The site on CsoS1, a carboxysome shell protein from Prochlorococcus marinus, posed a problem of mixed chemistry. It combined exposed strand backbone, hydrophobic side chains and charges of both signs, and covering such a surface means displacing water from polar and greasy groups alike. All structures and binding effects described here were computed, not measured.

Target sequence: MASETMGIALGMIETRGLVPAIEAADAMTKAAEVRLIGREFVGGGYVTVLVRGETGAVNAAVRAGADACERVGDGLVAAHIIARPHREVEPALGNGNFLGQKD

Starting minibinder: SNWFFYMILLVMRKLRKLAKKYVGKSKMSWSDFKAVVKEAAKENGVKQADEFLSEFSGDKAIKIRPDGKNRLTFIATAKDGSEHEFIVPILQ

Modelled complex:
């Protein structure tokens, strides 16, 4: 059982660049009770920040993070929220390699 | 397993490019959503478009709502009733 997760919801923000990703992660964790579970480099300068928590907390965090990274060099690419991730998602989230890191 | 997250990212990027066309609309048809997914998969060499689509209810249109001043949220319903929110900026 993944006792480290504060809830089952998943929030994701993709940014253009590392600096907006840091801004998004900072804002997300300050806005709500979420756990930062990963930061993945997708290639081409894109970064994805992942959080988990209760559904309401993830919603608040993702919106705060999106607002924050938008203000940094037009850094927001997109965000995603899922209240109950599919079971095929859970193993990838746990090991941090879901983004197709080939190298 | 990595293919599912990769498909989510690809769909987000496609919806970002299409967002302006959906300003003022409350729905995207299931047929249009399928096209988005299949095109994203084809363009990026992902073979599991049909498997990705099987996680969603094909009976329901994708809901759209404004999200702040310059964003849209596309909402797809999974078969278990849970919702996937894809939040994208509106580009000019």
């Amino acid at each position: 059982m993944a006792s480290e997760t504060m809830g089952i919801a998943l929030g994701m923000i993709e940014t253009r660049g590392l600096v907006p990703a840091i801004e998004a992660a900072d804002a997300m964790t300050k806005a709500a009770e979420v756990r930062l579970i990963g930061r993945e480099f997708v290639g081409g300068g894109y970064v994805t920040v992942l959080v988990r928590g209760e559904t309401g907390a993830v919603n608040a965090a993702v919106r705060a993070g999106a607002d924050a990274c938008e203000r940094v060099g037009d850094g927001l690419v997109a965000a995603h929220i899922i209240a109950r991730p599919h079971r095929e998602v859970e193993p990838a989230l746990g090991n941090g390699n879901f983004l197709g890191q080939k190298d | 397993s990595n293919w599912f997250f990769y498909m989510i990212l690809l769909v987000m990027r496609k919806l970002r490019k299409l967002a302006k066309k959906y300003v003022g609309k409350s729905k995207m048809s299931w047929s249009d959503f399928k096209a988005v997914v299949k095109e994203a998969a084809k363009e990026n060499g992902v073979k599991q478009a049909d498997e990705f689509l099987s996680e969603f209810s094909g009976d329901k249109a994708i809901k759209i709502r404004p999200d702040g001043k310059n964003r849209l949220t596309f909402i797809a319903t999974a078969k278990d009733g849970s919702e996937h929110e894809f939040i994208v900026p509106i580009l000019q």

The 92-residue starting design, the first incumbent, laid its first helix across the target's sheet and paired its third strand with target Ala79 and Ile81.

## Candidate 1: Ile8 and Arg13

Mutating isoleucine 8 to valine and arginine 13 to alanine lowered predicted affinity. On the binder's first helix, the shorter valine still reached target His80 but lost target Met12, while alanine gave up the salt bridge to target Glu14. Either loss could have mattered.

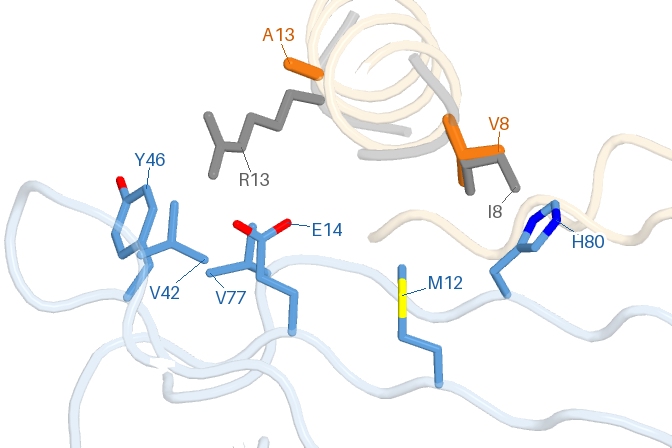
Isoleucine 8 to valine and arginine 13 to alanine near target Met12, Glu14 and His80, with old side chains gray, new ones orange and target residues blue. In every panel, a dashed line is a polar contact in that particular model; the description keeps to bonds found in a majority of the models.

## Candidate 2: Glu55, Arg71 and Ser82

With glutamate 55 to aspartate, arginine 71 to methionine and serine 82 to alanine, the design was predicted to bind worse. Asp55, in the third helix, kept a hydrogen bond to target His86 but no longer packed against it. Neutral Met71, on the second strand, could not replace the salt bridges to target Asp67 and Glu70. Ala82 gained contact with target Arg84, apparently too little to compensate.

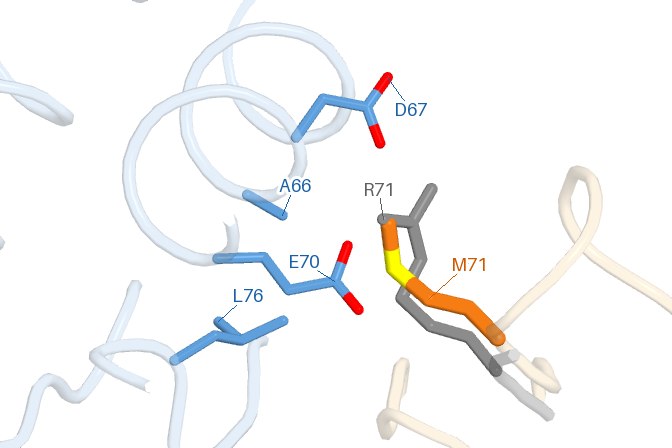
Arginine 71 to methionine beside target Asp67, Glu70 and Leu76.

## Candidate 3: Ile8, Arg71 and Ile87

Isoleucine 8 to tyrosine, arginine 71 to threonine and isoleucine 87 to leucine made binding far less likely, by the model. No reliable bound arrangement emerged, so the new contacts were unknown. The mutations removed a charge and reshaped side chains that had fitted against target Met12, His80, Ala79 and Ile81.

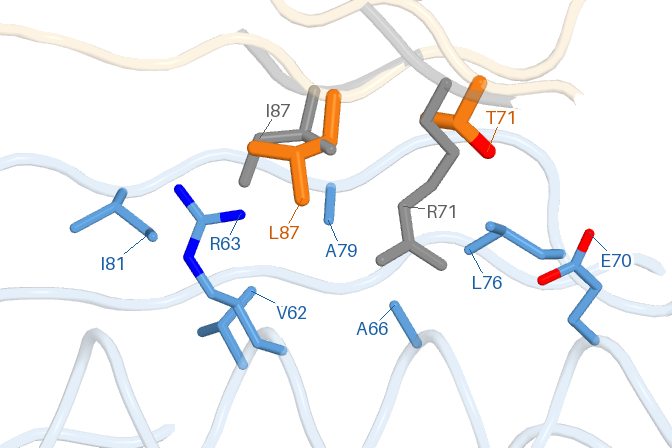
Isoleucine 87 to leucine and arginine 71 to threonine near target Glu70, Ala79 and Ile81.

## Candidate 4: Ile8, Met12 and His84

Isoleucine 8 to leucine, methionine 12 to leucine and histidine 84 to threonine were expected to give a much weaker binder. Leu8 traded target Met12 for Ile82, and Leu12 lost target His80. Thr84, on the third strand, lost the hydrogen bond to His80 and only grazed the target. Poorer coverage of that histidine was a plausible cause.

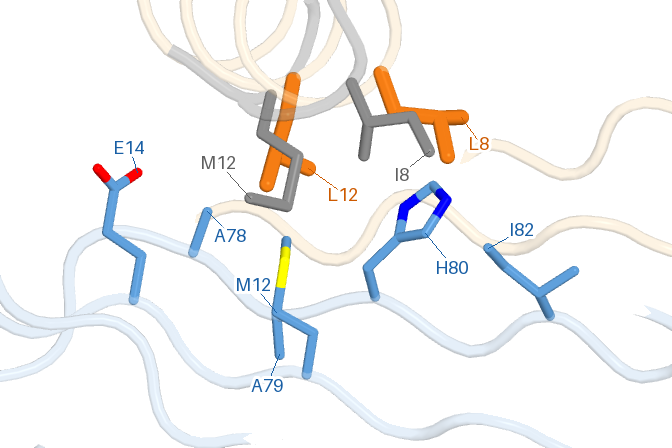
Methionine 12 to leucine and isoleucine 8 to leucine around target Ala78, His80 and Ile82.

## Candidate 5: Asn2 and Arg71

Predicted affinity fell sharply with asparagine 2 to tyrosine and arginine 71 to glutamate. The model could not place this binder with confidence. Asn2, near the binder's N-terminus, had hydrogen-bonded to the backbone of target Asn97 and Phe98. Glutamate at 71 would presumably have been repelled by target Asp67 and Glu70.

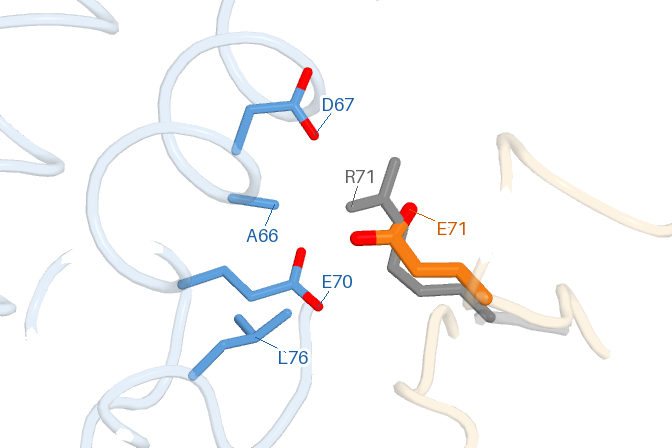
Arginine 71 to glutamate beside target Asp67 and Glu70.

## Candidate 6: Ser82, His84 and Ile87

The combination of serine 82 to glycine, histidine 84 to tyrosine and isoleucine 87 to valine was predicted to bind far worse. All lay on the strand that paired with the target, and no dependable complex remained to inspect. Glycine may have loosened that strand, tyrosine may have crowded target His80, and valine offered less to pack against Ile81.

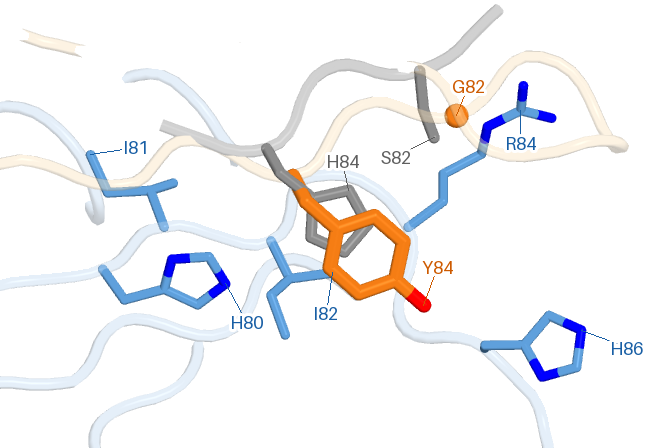
Histidine 84 to tyrosine and serine 82 to glycine near target His80, Ile82 and Arg84.

## Candidate 7: Asn2 and Arg71

Asparagine 2 to glutamine with arginine 71 to valine left the design much less likely to bind, by the model. Its placement was too uncertain to read contacts from. Glutamine kept the amide but lengthened its reach, while valine had no charge to offer the target's acidic helix.

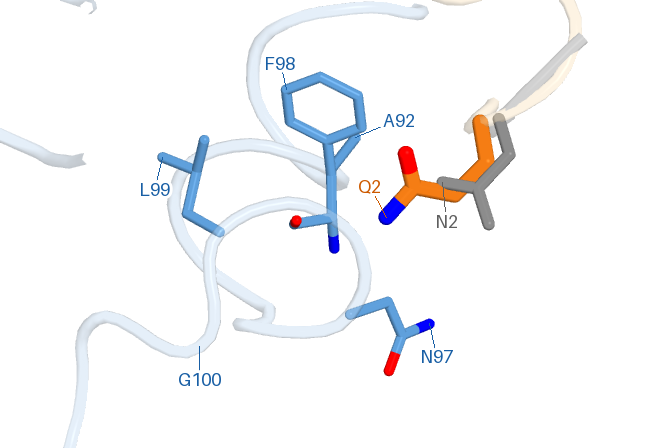
Asparagine 2 to glutamine near target Asn97, Phe98 and Leu99.

## Candidate 8: Asp67, Glu83 and Phe86

Aspartate 67 to tyrosine, glutamate 83 to histidine and phenylalanine 86 to histidine raised predicted affinity. In a binder loop, Tyr67 replaced a salt bridge to target Arg63 with packing against that residue and a hydrogen bond to its backbone. On the third strand, His83 formed a backbone hydrogen bond with target Ala83, and binder His86 lay against target His80 as phenylalanine had.

These gains seemed to outweigh losing binder Glu85's salt bridge to Arg63 and binder His84's hydrogen bond to His80. All three mutations entered the new incumbent.

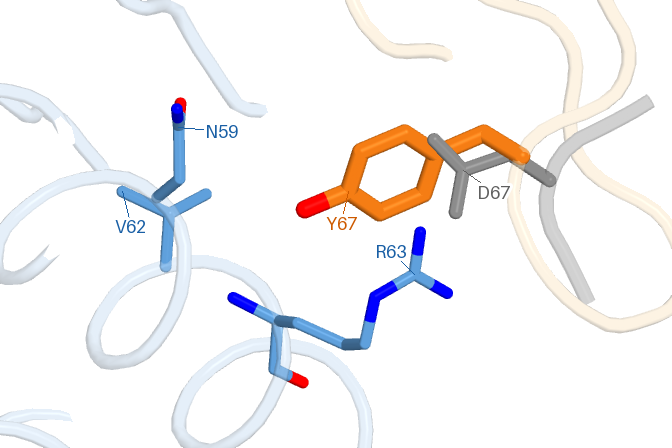
Aspartate 67 to tyrosine beside target Asn59, Val62 and Arg63.

## Candidate 9: Phe5 and Arg13

A weaker binder was expected from phenylalanine 5 to isoleucine and arginine 13 to phenylalanine. The ring at 5, in the first helix, had spanned a hydrophobic patch of target Leu10, Met12, Val89, Leu93, Phe98 and Leu99; isoleucine reached only Met12 and Phe98. Phe13 packed against target Glu14, Tyr46 and Val77 but could not form the salt bridge.

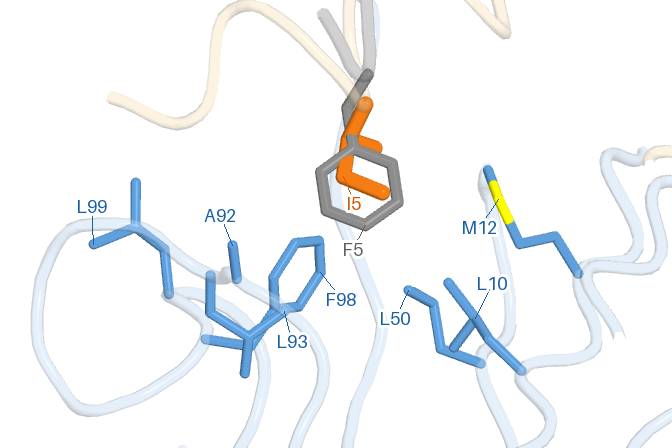
Phenylalanine 5 to isoleucine among target Leu10, Met12, Leu93 and Phe98.

## Candidate 10: Arg13, Glu55 and Arg71

After arginine 13 to asparagine, glutamate 55 to threonine and arginine 71 to valine, predicted affinity was far lower. The model settled on no convincing complex. Removing the partners of target Glu14, Asp67 and Glu70 together was a likely reason, although Glu55's hydrogen bond to target His86 was also at stake.

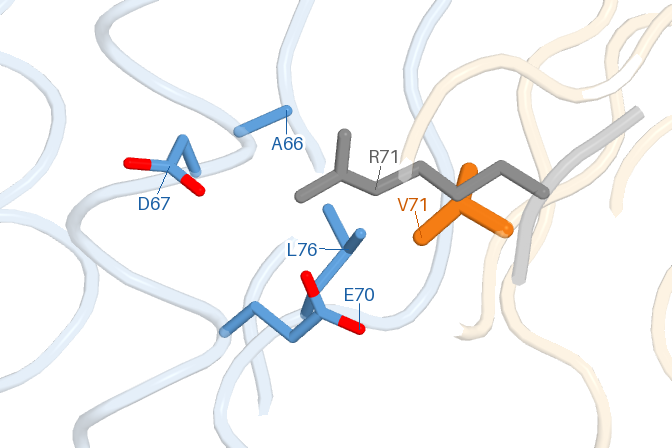
Arginine 71 to valine near target Ala66, Asp67 and Glu70.

## Candidate 11: Asn2 and Arg71

The design carrying asparagine 2 to leucine and arginine 71 to lysine was predicted to bind much worse. Leu2 lost asparagine's contact with target Leu99 and merely brushed Ala92 and Phe98. Lys71 kept the salt bridge to target Glu70, lost the one to Asp67 and shifted from Ala66 to Leu76. These modest changes did not clearly explain so large a drop.

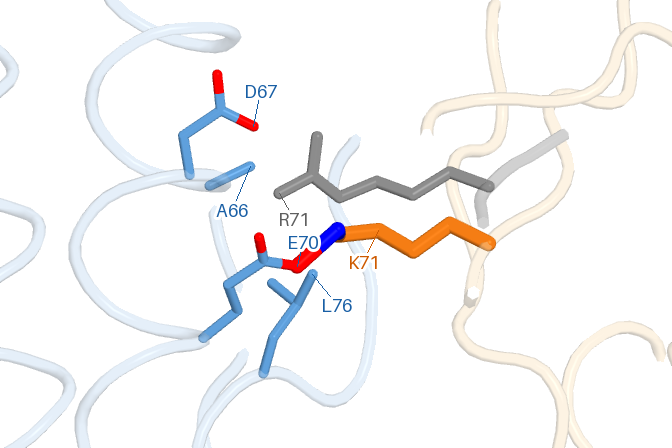
Arginine 71 to lysine beside target Asp67, Glu70 and Leu76.

## Candidate 12: Tyr67 and Ile87

Binding became far less likely, by the model, with tyrosine 67 to leucine and isoleucine 87 to methionine. Leu67, lacking the ring and hydroxyl, hardly met target Arg63. Met87 preserved the backbone hydrogen bond to target Ala79 but lost the packing against Ile81. Binder Asn2 and Phe5 also lost touch with target Leu99.

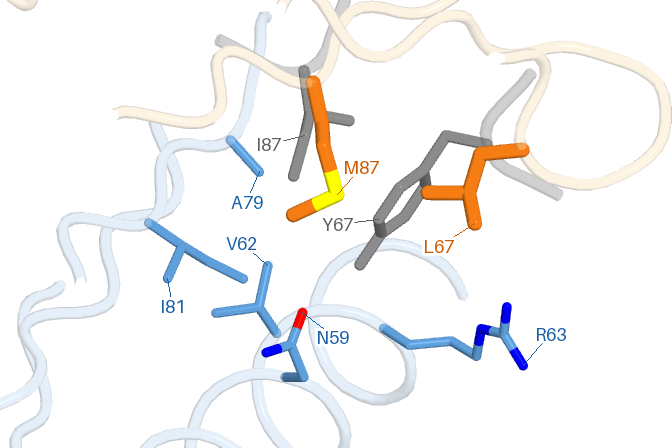
Isoleucine 87 to methionine and tyrosine 67 to leucine near target Arg63, Ala79 and Ile81.

## Candidate 13: Ser1 and Tyr6

Serine 1 to aspartate and tyrosine 6 to glutamine gave a lower predicted affinity. Neither residue at position 1 made a lasting target contact. Tyr6, in the first helix, had rested on target Val42, whereas Gln6 did not, and binder Leu9 lost that contact too. Uncovering this hydrophobic spot may have been the cost.

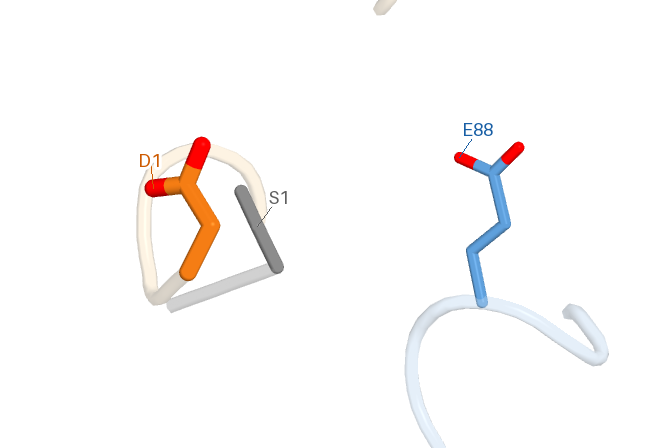
Serine 1 to aspartate with target Glu88.

## Candidate 14: Glu55 and His83

Glutamate 55 to tyrosine and histidine 83 to glutamate produced what was expected to be a stronger binder. Tyr55 exchanged glutamate's contacts with target His86 for packing against Val89, a nonpolar surface suited to a ring. The restored Glu83 lost the backbone bond to target Ala83, but binder Ser82 gained one to the backbone of target Arg84. This became the incumbent, suggesting that His83 had not been essential.

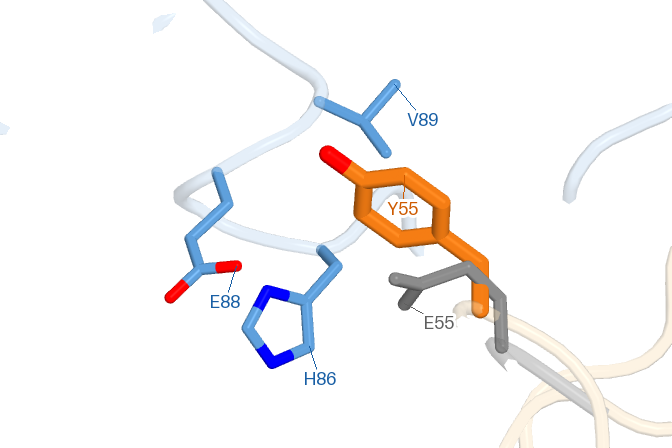
Glutamate 55 to tyrosine beside target His86, Glu88 and Val89.

## Candidate 15: Leu9 and Ile87

With leucine 9 to histidine and isoleucine 87 to methionine, the design was predicted to bind far worse. His9, in the first helix, kept target Val42, lost Met12, reached Glu14 and hydrogen-bonded to Thr48. Met87 again lost target Ile81, and binder Tyr55 left target Val89. Methionine 87 had now featured in two steep declines, making it a suspect, though never in isolation.

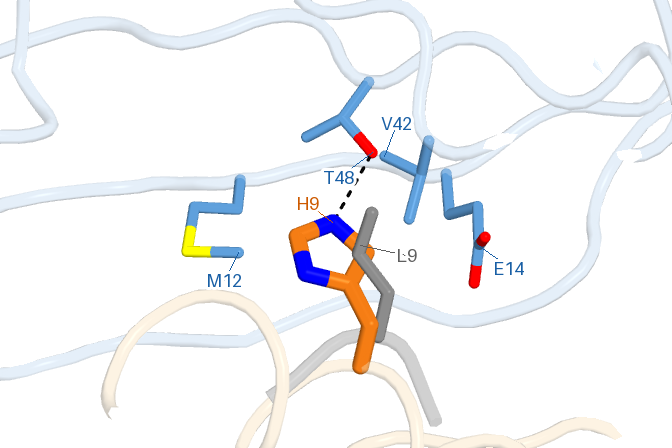
Leucine 9 to histidine among target Met12, Glu14, Val42 and Thr48.

## Candidate 16: Leu9 and Met12

Leucine 9 to arginine and methionine 12 to asparagine made binding more likely, by the model. Arg9 gave up target Met12 and packed against Val42 and Glu14. Its long stem and positive tip plausibly suited that greasy and acidic pair, although no salt bridge was seen. Asn12, a helical turn away, kept target Ala78 but lost Ala79 and His80, so packing alone did not explain the gain. Both mutations were carried into the new incumbent.

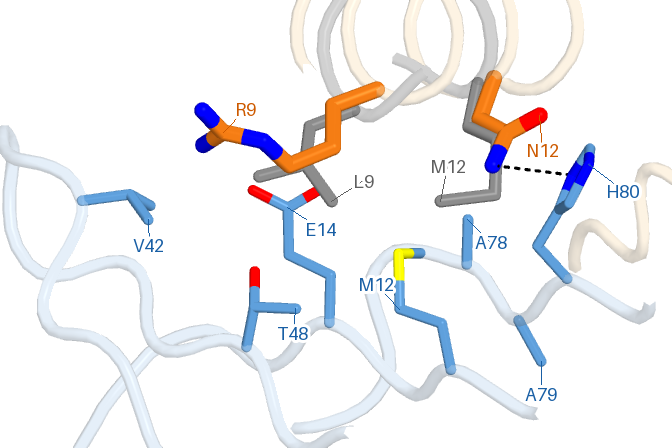
Leucine 9 to arginine and methionine 12 to asparagine near target Glu14, Val42 and Ala78.

## Candidate 17: Phe5 and Arg71

Phenylalanine 5 to tryptophan with arginine 71 to lysine left predicted affinity about the same. Trp5 kept target Leu10 and Leu99 and added Met12 and Ile82. Lys71 this time bridged both target Asp67 and Glu70, suggesting that lysine could serve here and casting suspicion on Leu2 in candidate 11. The incumbent stayed.

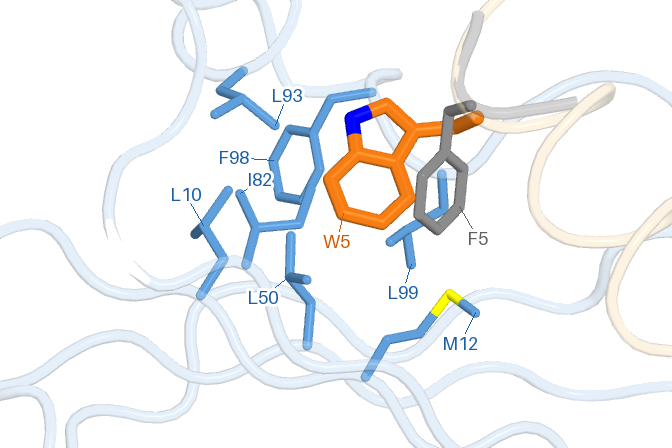
Phenylalanine 5 to tryptophan among target Leu10, Met12, Ile82 and Leu99.

## The resulting design

Candidate 16 was the best overall, with a confidently modelled interface and far higher predicted affinity than the start. It differed by Arg9, Asn12, Tyr55, Tyr67 and His86. In this complex, Tyr55 packed against target His86 and hydrogen-bonded to Glu88.

Final sequence: SNWFFYMIRLVNRKLRKLAKKYVGKSKMSWSDFKAVVKEAAKENGVKQADEFLSYFSGDKAIKIRPYGKNRLTFIATAKDGSEHEHIVPILQ

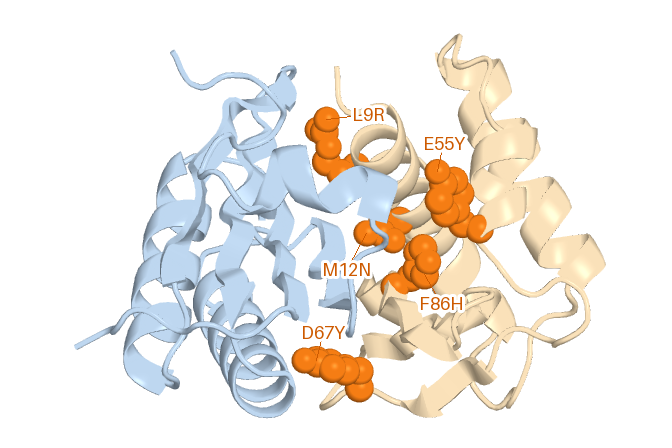
The whole final complex, with the target pale blue, the binder pale orange and side chains that differ from the start as orange spheres.

## What the target wanted

Since mutations always came in groups, these preferences were inferences. The predictions favored a binder strand paired with target Ala79, Ile81 and Ala83, with Ile87 packing against Ile81 and histidines at 84 and 86 over target Ile82 and His80. On the first helix, they favored a large aromatic at 5 for target Leu10 and Leu99, isoleucine at 8 against His80, and Arg9 and Arg13 toward Glu14, accompanied by Asn12. Elsewhere they favored tyrosines at 55 and 67, and a long positive side chain at 71 for target Asp67 and Glu70.

The predictions argued against neutral or acidic residues at binder position 71, smaller side chains at 5 or 8, and removing the charge at 13. Replacing Asn2, Tyr6, His84 or Ile87 also looked risky, and even conservative swaps at 2 and 87 appeared only in designs predicted to bind far worse.